The target was a toxin of the RelE/ParE family, from a type II toxin-antitoxin system in Roseateles.

Target sequence: MAAPVYVVEGFRRWMRKQPLRELDLCRAVAEMTRGLVDADLGSGLVKKRIGRSGAGKRSGYRVLVARRNEGPWFFVEGYAKNQQGNVEGAELRAFQRYGLALMTMSSPELLAAVGQGKLKEVNCDEETEVSAGQANPARGAAVA

The starting design was a 65-residue minibinder with two helices.

Starting sequence: QEEEEEEEEEERAIEIALAILELYEELIRSLIRMRRNGGKRDEEELERMFERTEEEPEEAARAAQ

Computed backbone of the complex, before any changes:
């Protein structure tokens, strides 16, 4: 069963200003589930490159994601490559502690955070099923 | 009676957890604002704020309200 995916309010606000969609986050989660992260920043925080569907990751975005022990995924920050290099110092520690606070929340606490708009759950099940509705005929047309 | 105590404890835990989230959100916003302004002087002040939050997150969350 897939772990829940959340975005924090600040990430959601940033994301609205970008040509990114929730599908791009779901793709990133699938990749991270297979171990594909760009940097392990410690304390359950990772850096991951993402891009808009159809765009190369070179000119895409970076996100900070918190997760521990097969728990939910929390997208806590996003930025374009040219906006910021490495996150370090006080910012890194603050994101690590923010991520820790999120990762230790109980189910009732998560539910309350969603109800207050501090978190939003991303539905990756629907984005996953989109590919099933429009199968690639080219794959099925192979003559072998 | 035990059920009432457990419900009250859960509600307090929820309030504290949400307040801690808001505190870190505000801290992060302040850090980002200062980075965009290029203020290295403010790093020491933010480090002290961060340090206090780590030591007593519940108290810091209440004070922020």
């Amino acid at each position: 069963m897939a772990a829940p995916v959340y975005v924090v309010e600040g990430f959601r606000r940033w994301m609205r200003k970008q040509p990114l969609r929730e599908l791009d986050l779901c793709r990133a989660v699938a990749e991270m589930t297979r171990g594909l992260v760009d940097a392990d920043l410690g304390s359950g925080l990772v850096k991951k490159r993402i891009g808009r569907s159809g765009a190369g990751k070179r000119s895409g975005y970076r996100v900070l994601v918190a997760r521990r022990n097969e728990g939910p995924w929390f997208f806590v920050e996003g930025y374009a490559k040219n906006q910021q290099g490495n996150v370090e110092g006080a910012e890194l520690r603050a994101f690590q502690r923010y991520g820790l606070a999120l990762m230790t929340m109980s189910s009732p606490e998560l539910l309350a955070a969603v109800g207050q708009g501090k978190l939003k759950e991303v539905n990756c099940d629907e984005e996953t099923e989109v590919s099933a509705g429009q199968a690639n005929p080219a794959r099925g047309a192979a003559v072998a | 009676q035990e059920e009432e105590e457990e419900e009250e404890e859960e509600e307090r835990a929820i309030e504290i957890a949400l307040a801690i989230l808001e505190l870190y959100e505000e801290l992060i916003r302040s850090l980002i604002r200062m980075r965009r302004n290029g203020g290295k002087r403010d790093e020491e002040e933010l480090e002290r704020m961060f340090e206090r939050t780590e030591e007593e997150p519940e108290e810091a969350a209440r004070a922020a309200q």

The site was a mostly helical surface of the target, running from Ala90 and Glu91, past Phe95 and Tyr98, to Pro108 and Lys118. The binder's first helix lay along it, and its second reached Arg93 and Arg97. All structures and outcomes described here were computed, and none was measured.

Each trial mutated the parent sequence, the best design up to that point. Mutated residues always belong to the binder, and the partners they touch to the target.

## Trial 1: Four positions

Glu10His, Ile28Met, Ile32Glu and Phe50Leu were made together. Glu10 had rested on the target's Pro108, Ile28 on Ala94, Phe95 and Tyr98, and Phe50 on Arg93, Ala94 and Arg97, while Ile32 only grazed the surface. Predicted binding was essentially unchanged, and the parent stayed. Met28 and Leu50, both still hydrophobic, kept the same partners. His10 lost Pro108, and Glu32 formed a salt bridge with the target's Arg13, so gains and losses may have cancelled.

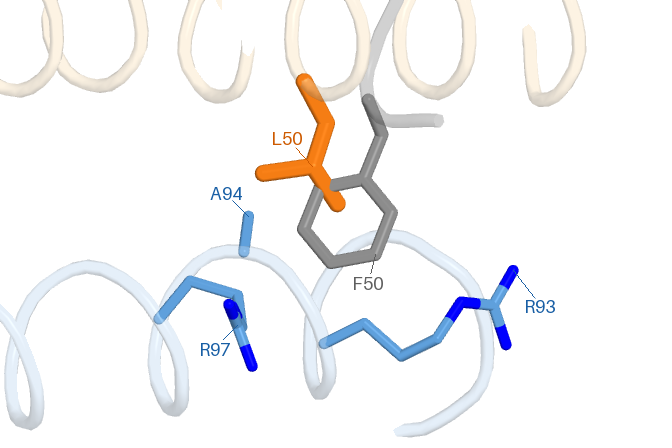
Phe50Leu beside Arg93, Ala94 and Arg97, with the old side chain gray, the new one orange and target residues blue. Each close-up shows one of several predicted models, with close polar atoms joined by dashes; the text follows the consensus of the predictions, so the two can differ.

## Trial 2: Positions 18 and 35

Leu18Tyr altered a residue lying against Ala113 and Lys118, and Arg35Lys one that made a hydrogen bond to Gln84 and a salt bridge with Glu91. The pair came out behind in the prediction and was dropped. Tyr18 hydrogen-bonded to Gln116 but left Ala113. Lys35 kept the salt bridge and traded Gln84 for the backbone of Asn86. Either mutation could have been responsible.

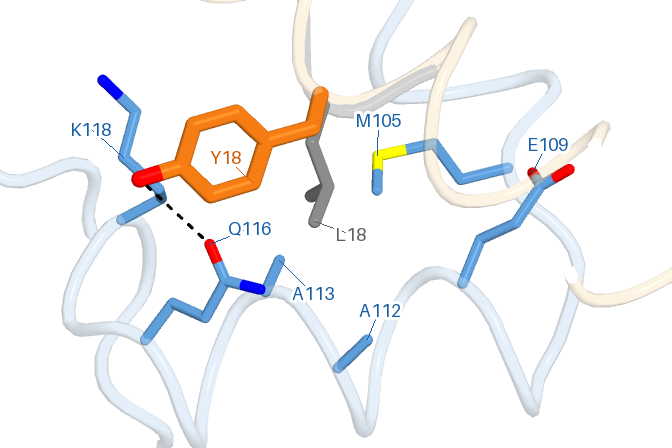
Leu18Tyr near the target's Ala113, Gln116 and Lys118.

## Trial 3: Position 18

Leu18Phe changed the same leucine, next to Ala113 and Lys118, on its own. Predicted binding improved, and this became the parent sequence. Phe18 kept both partners and added Ala112 and Gln116, while the binder's Ile14 shifted from Pro108 to Ala112. The flat ring probably covered the alanines and the nonpolar stems of glutamine and lysine more fully.

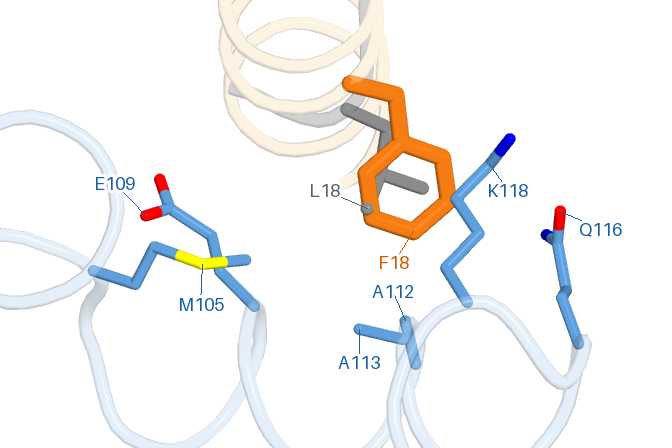
Leu18Phe among the target's Ala112, Ala113, Gln116 and Lys118.

## Trial 4: Position 43

Glu43Ile replaced a second-helix residue with no lasting hold on the target. The prediction hardly moved, so the parent was kept. Ile43 found no partner either. The binder's Glu47 lost its salt bridge with Arg93, apparently at little cost.

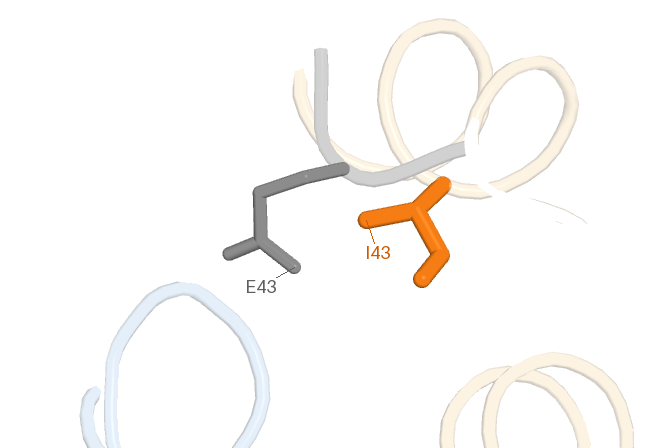
Glu43Ile, with the old binder laid onto the new pose and no target residue near enough to draw.

## Trial 5: Positions 13 and 22

Ala13Gln and Glu22Ala changed a residue that brushed Glu109 and one that paired with Lys118. The variant finished level with the parent in the prediction and was not adopted. Gln13 still only brushed Glu109, and Ala22 lost the salt bridge. Exposed charge pairs often contribute little because water competes for them, which may have applied here.

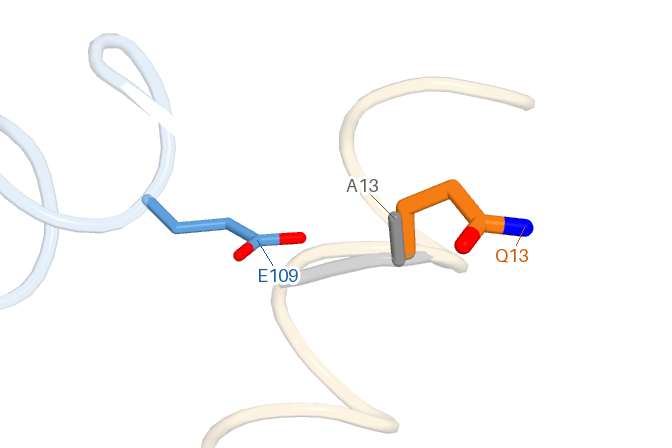
Ala13Gln beside the target's Glu109.

## Trial 6: Position 28

Ile28Gln altered the residue nestled against Ala94, Phe95 and Tyr98. Predicted binding was greatly reduced, and the mutation was discarded. The binder could no longer be placed reliably, so its contacts were unknown. Methionine had been tolerated here in trial 1, suggesting that this patch needed a hydrophobic partner and could not compensate an amide for shedding its water.

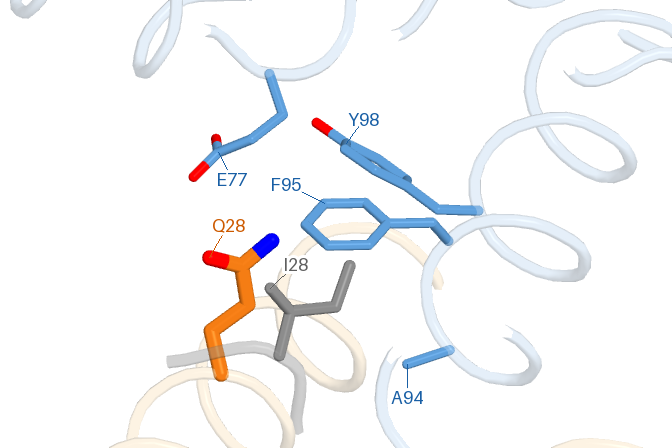
Ile28Gln with the target's Ala94, Phe95 and Tyr98.

## Trial 7: Four positions

This trial combined Ile20Met, Glu22Arg, Glu43Gln and Phe50Ile. Ile20 had skimmed Ala101, Glu22 had paired with Lys118, Glu43 had no steady partner, and Phe50 had covered Arg93, Ala94 and Arg97. Predicted binding held about steady, leaving the parent in place. Met20 and Gln43 made no lasting contact, Arg22 put a positive charge near Lys118, and Ile50 merely grazed Ala90. The binder's Tyr24 gained Ala101. Neither Glu22 nor Phe50 appeared essential.

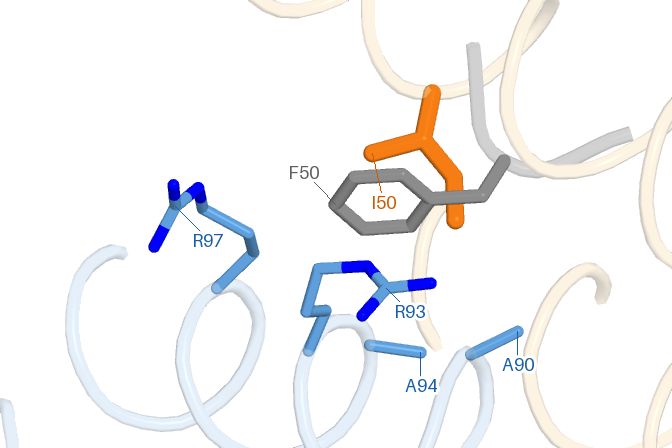
Phe50Ile near the target's Ala90, Arg93, Ala94 and Arg97.

## Trial 8: Position 18

Phe18Ile replaced the ring lying on Ala112, Ala113, Gln116 and Lys118. It came out far behind in the prediction, and Phe18 stayed. Ile18 reached the same residues, although the binder's Leu21 lost Ala101 and its Phe50 lost Arg93. The contacts hardly explained so large a drop. Perhaps a side chain branched close to the backbone fitted less snugly than a ring.

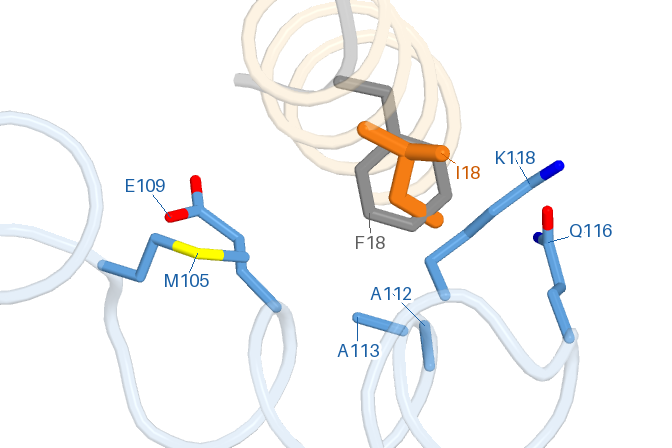
Phe18Ile among the target's Ala112, Ala113, Gln116 and Lys118.

## Trial 9: Four positions

Ala13Gly, Arg35Ile, Glu47Asp and Glu54Asp came together. Ala13 had lightly touched Glu109, and the others had formed salt bridges with Glu91, Arg93 and Arg97, respectively. Predicted binding fell sharply, and the set was rejected. No dependable pose emerged. Isoleucine removed a charge, aspartate has less reach than glutamate, and both glycine and aspartate tend to weaken helices, but these possible causes could not be separated.

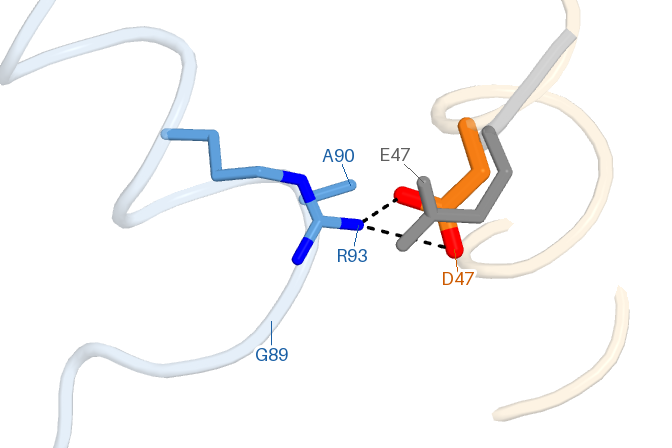
Glu47Asp near the target's Ala90 and Arg93.

## Trial 10: Position 18

Phe18Trp put a larger ring where phenylalanine met Ala112, Ala113, Gln116 and Lys118. The prediction placed it well behind the parent, which was retained. Trp18 kept the alanines and Gln116 but lost Lys118. Together with the isoleucine result, this suggested that the spot favored a particular shape, and that extra hydrophobic bulk was no substitute.

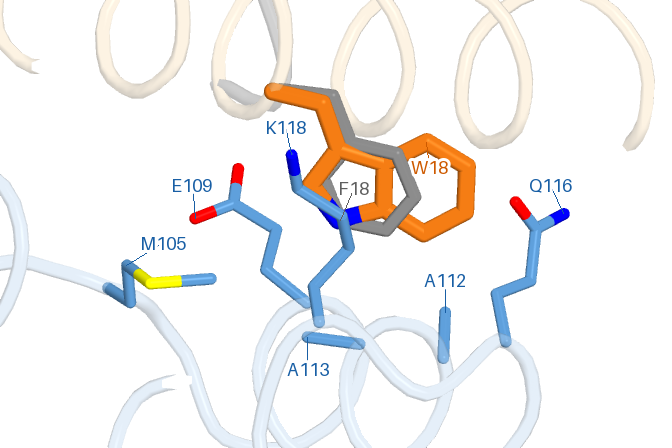
Phe18Trp among the target's Ala112, Ala113, Gln116 and Lys118.

## Trial 11: Four positions

Met34Val, Arg41Asn, Leu46Gln and Arg62Ala were introduced at once. Leu46 had just reached Ala90, and the others had no steady target contact. The variant came out ahead in the prediction, and all four mutations entered the parent sequence. Gln46 donated a hydrogen bond to Glu91, a natural partner for an amide, while the rest stayed clear of the target. That bond was a plausible contributor, though effects on the binder's own fold could also have mattered.

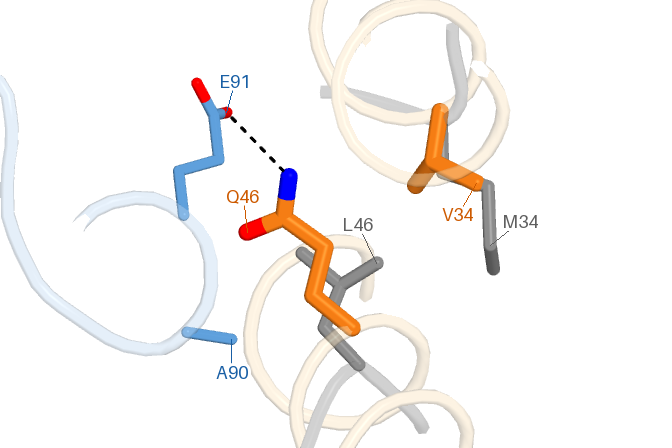
Leu46Gln and Met34Val, with the target's Ala90 and Glu91.

## Trial 12: Position 35

Arg35Glu reversed the charge of a residue that lay against Gln84 and formed a salt bridge with Glu91. Predicted binding was reduced, so arginine stayed. Glu35 sat near the equally negative Glu91, and the binder's Gln46 lost its hydrogen bond. Attraction had probably given way to repulsion.

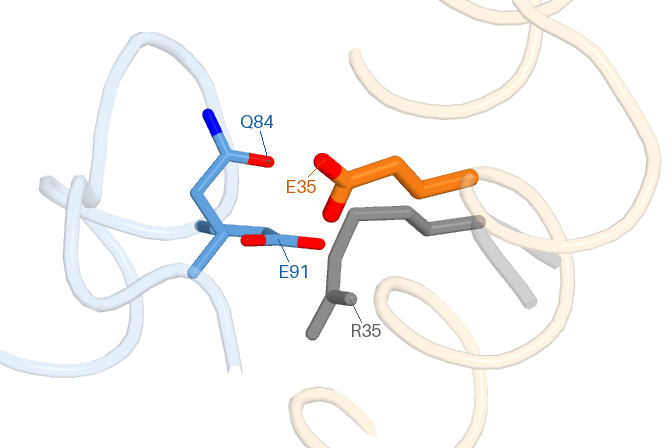
Arg35Glu beside the target's Gln84 and Glu91.

## Trial 13: Position 61

Ala61Arg changed a residue near the binder's C-terminus that had no steady target partner. It made no appreciable difference to predicted binding and was not carried forward. Arg61 also stayed out of contact, which likely explained the indifference.

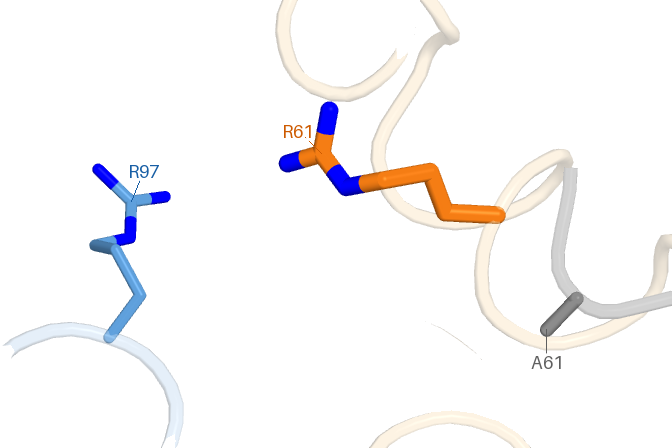
Ala61Arg and the target's Arg97, with the old binder laid onto the new pose.

## Trial 14: Position 35

Arg35His returned to the arginine that met Gln84 and Glu91. This variant trailed the parent in the prediction and was set aside. His35 made only glancing contact with Glu91. Shorter and usually uncharged, histidine presumably could supply neither arginine's reach nor its salt bridge.

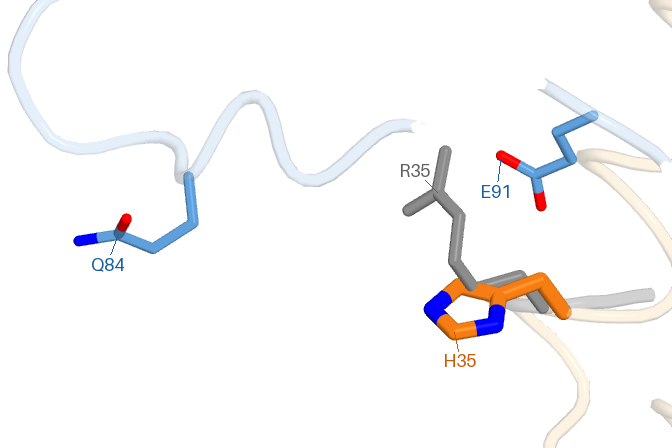
Arg35His beside the target's Gln84 and Glu91.

## Trial 15: Four positions

Glu2Ser and Glu4Ser, away from the interface, accompanied Glu10Leu and Leu31Ala. Glu10 had touched Pro108, and Leu31 had lain on Ala90 and Glu91. Predicted binding dropped steeply, and the parent stood. Leu10 and Ala31 kept those partners, but the binder's Phe18 lost a contact with Met105, and its Gln46 no longer bonded to Glu91. Alanine may have left a gap at position 31, or the serines may have loosened the helix.

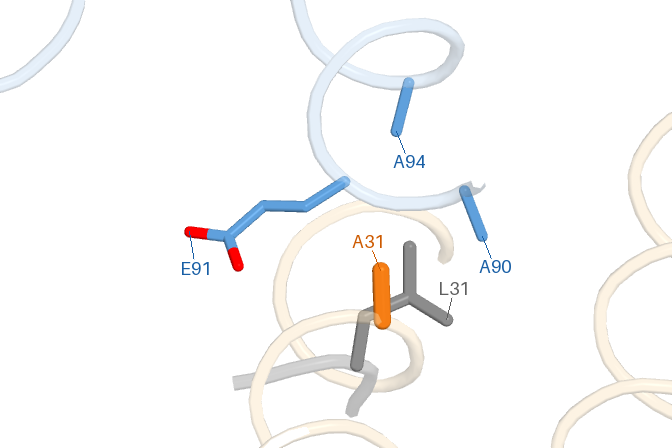
Leu31Ala near the target's Ala90, Glu91 and Ala94.

## Trial 16: Position 28

Ile28Gln was tried again in the newer parent, where isoleucine still sat on Ala94, Phe95 and Tyr98. Once more it came out far behind in the prediction and was discarded. The binder again had no trustworthy placement, reinforcing the inference that this patch needed a nonpolar side chain.

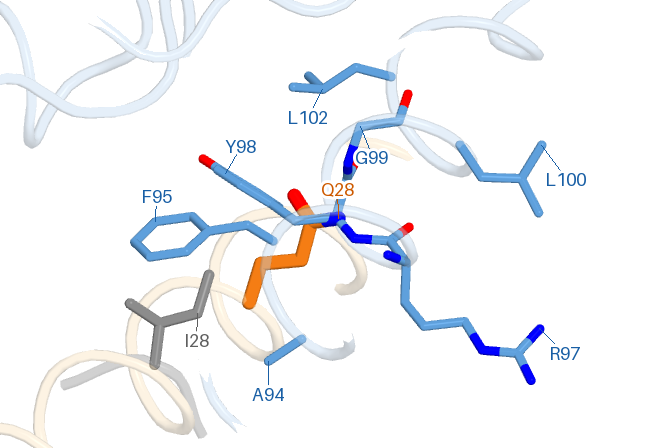
Ile28Gln near the target's Ala94, Phe95 and Tyr98, with the variant laid onto the earlier design's pose.

## Trial 17: Four positions

Glu25Met, Leu31Trp, Ile32Ala and Gln46Tyr were combined. Glu25 had hydrogen-bonded to Tyr98 and Gln46 to Glu91, Leu31 had rested on Ala90 and Glu91, and Ile32 had skimmed Glu77 and Glu91. Predicted binding was much reduced, and none was kept. Met25 still touched Tyr98 and Tyr46 leaned on Ala90, but both hydrogen bonds were gone. Trp31 kept its partners, Ala32 had none, and the binder's Leu27 lost Ala94. Crowding by the new rings near Ala90 was one possible cause.

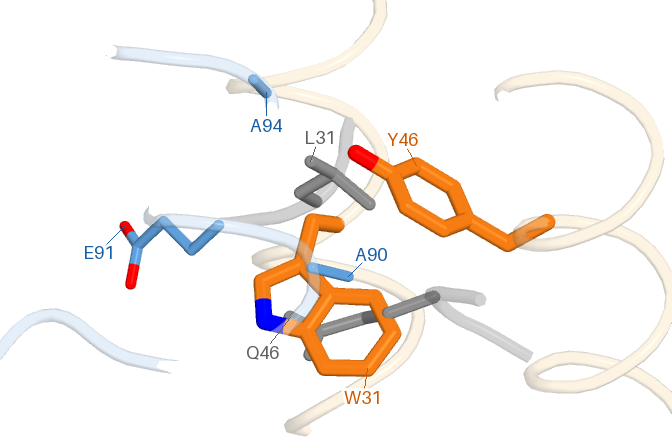
Leu31Trp and Gln46Tyr near the target's Ala90, Glu91 and Ala94.

## Trial 18: Positions 10 and 57

Glu10Leu changed the residue against Pro108, and Pro57Val a second-helix residue with no steady target contact. The pair improved predicted binding and joined the parent sequence. Leu10 lay on Pro108, Val57 stayed off the target, and the binder's Tyr24 gained Ala101. Leucine may have suited the nonpolar proline ring, and removing the binder's proline may have steadied its helix, but neither mutation was tested alone. Glu10Leu now seemed an unlikely cause of the loss in trial 15.

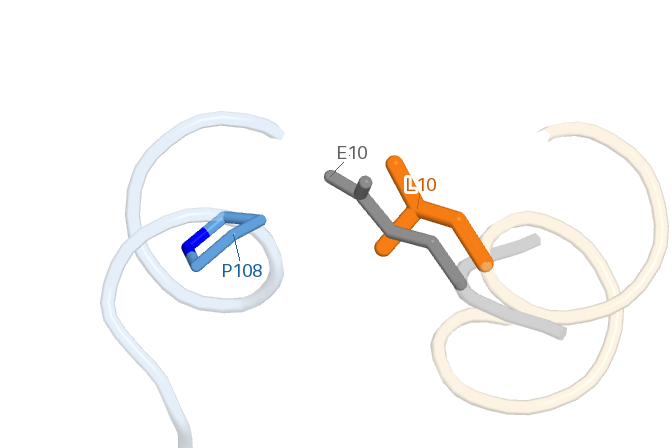
Glu10Leu beside the target's Pro108.

## Trial 19: Four positions

Leu10Val, Leu21Val, Tyr24His and Glu25Trp all fell in the first helix. Leu10 had touched Pro108, Leu21 had spanned Tyr98, Ala101, Leu102 and Met105, Tyr24 had covered Arg97, Tyr98 and Ala101, and Glu25 had bonded to Tyr98. Predicted binding was about the same, so the parent remained. Val10 nearly left Pro108, Val21 lost Met105, and His24 lost Ala101. Trp25 gave up the hydrogen bond but lay against the target's Gly10 and Tyr98, perhaps offsetting those losses.

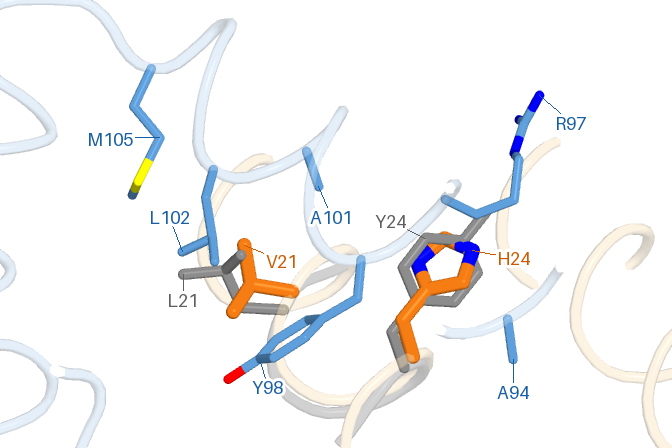
Leu21Val and Tyr24His near the target's Arg97, Tyr98, Ala101, Leu102 and Met105.

## What the predictions favored

The best design came from trial 18 and carried Glu10Leu, Leu18Phe, Met34Val, Arg41Asn, Leu46Gln, Pro57Val and Arg62Ala. It came out far ahead of the start in the prediction, with a confidently modelled interface.

Final sequence: QEEEEEEEELERAIEIAFAILELYEELIRSLIRVRRNGGKNDEEEQERMFERTEEEVEEAAAAAQ

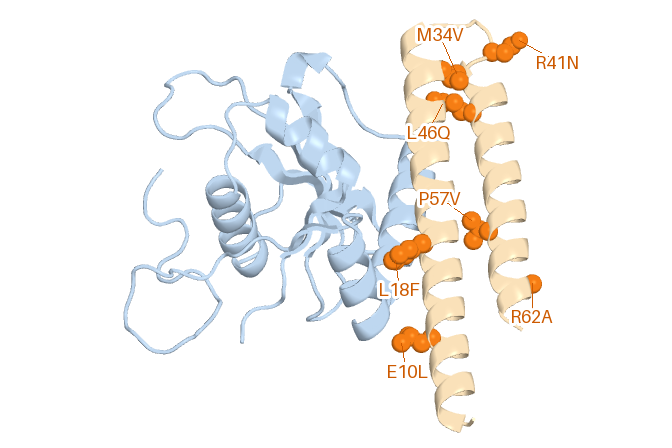
The final complex, with the target pale blue, the binder pale orange and side chains that differ from the start as orange spheres.

The clearest preferences lay along the binder's first helix. At position 18, the predictions favored phenylalanine against the target's Ala112, Ala113, Gln116 and Lys118. Position 28 needed a hydrophobic side chain for Ala94, Phe95 and Tyr98, and position 35 did best with arginine, long and positive, facing Glu91.

Binder residues Leu21, Tyr24 and Leu31 supplied further packing. Leu10 on the target's Pro108, Gln46 at its Glu91 and the removal of the binder's Pro57 were favored only as parts of combinations. Binder positions 22, 43, 50 and 61 tolerated the substitutions tried.

The predictions argued against isoleucine or tryptophan at binder position 18, glutamine at 28, and glutamate or histidine at 35. Less certainly, they also discouraged much smaller or larger residues at 31. Overall, they favored well-fitted nonpolar side chains along the target's helical face, with a positive charge reaching Glu91 at its edge.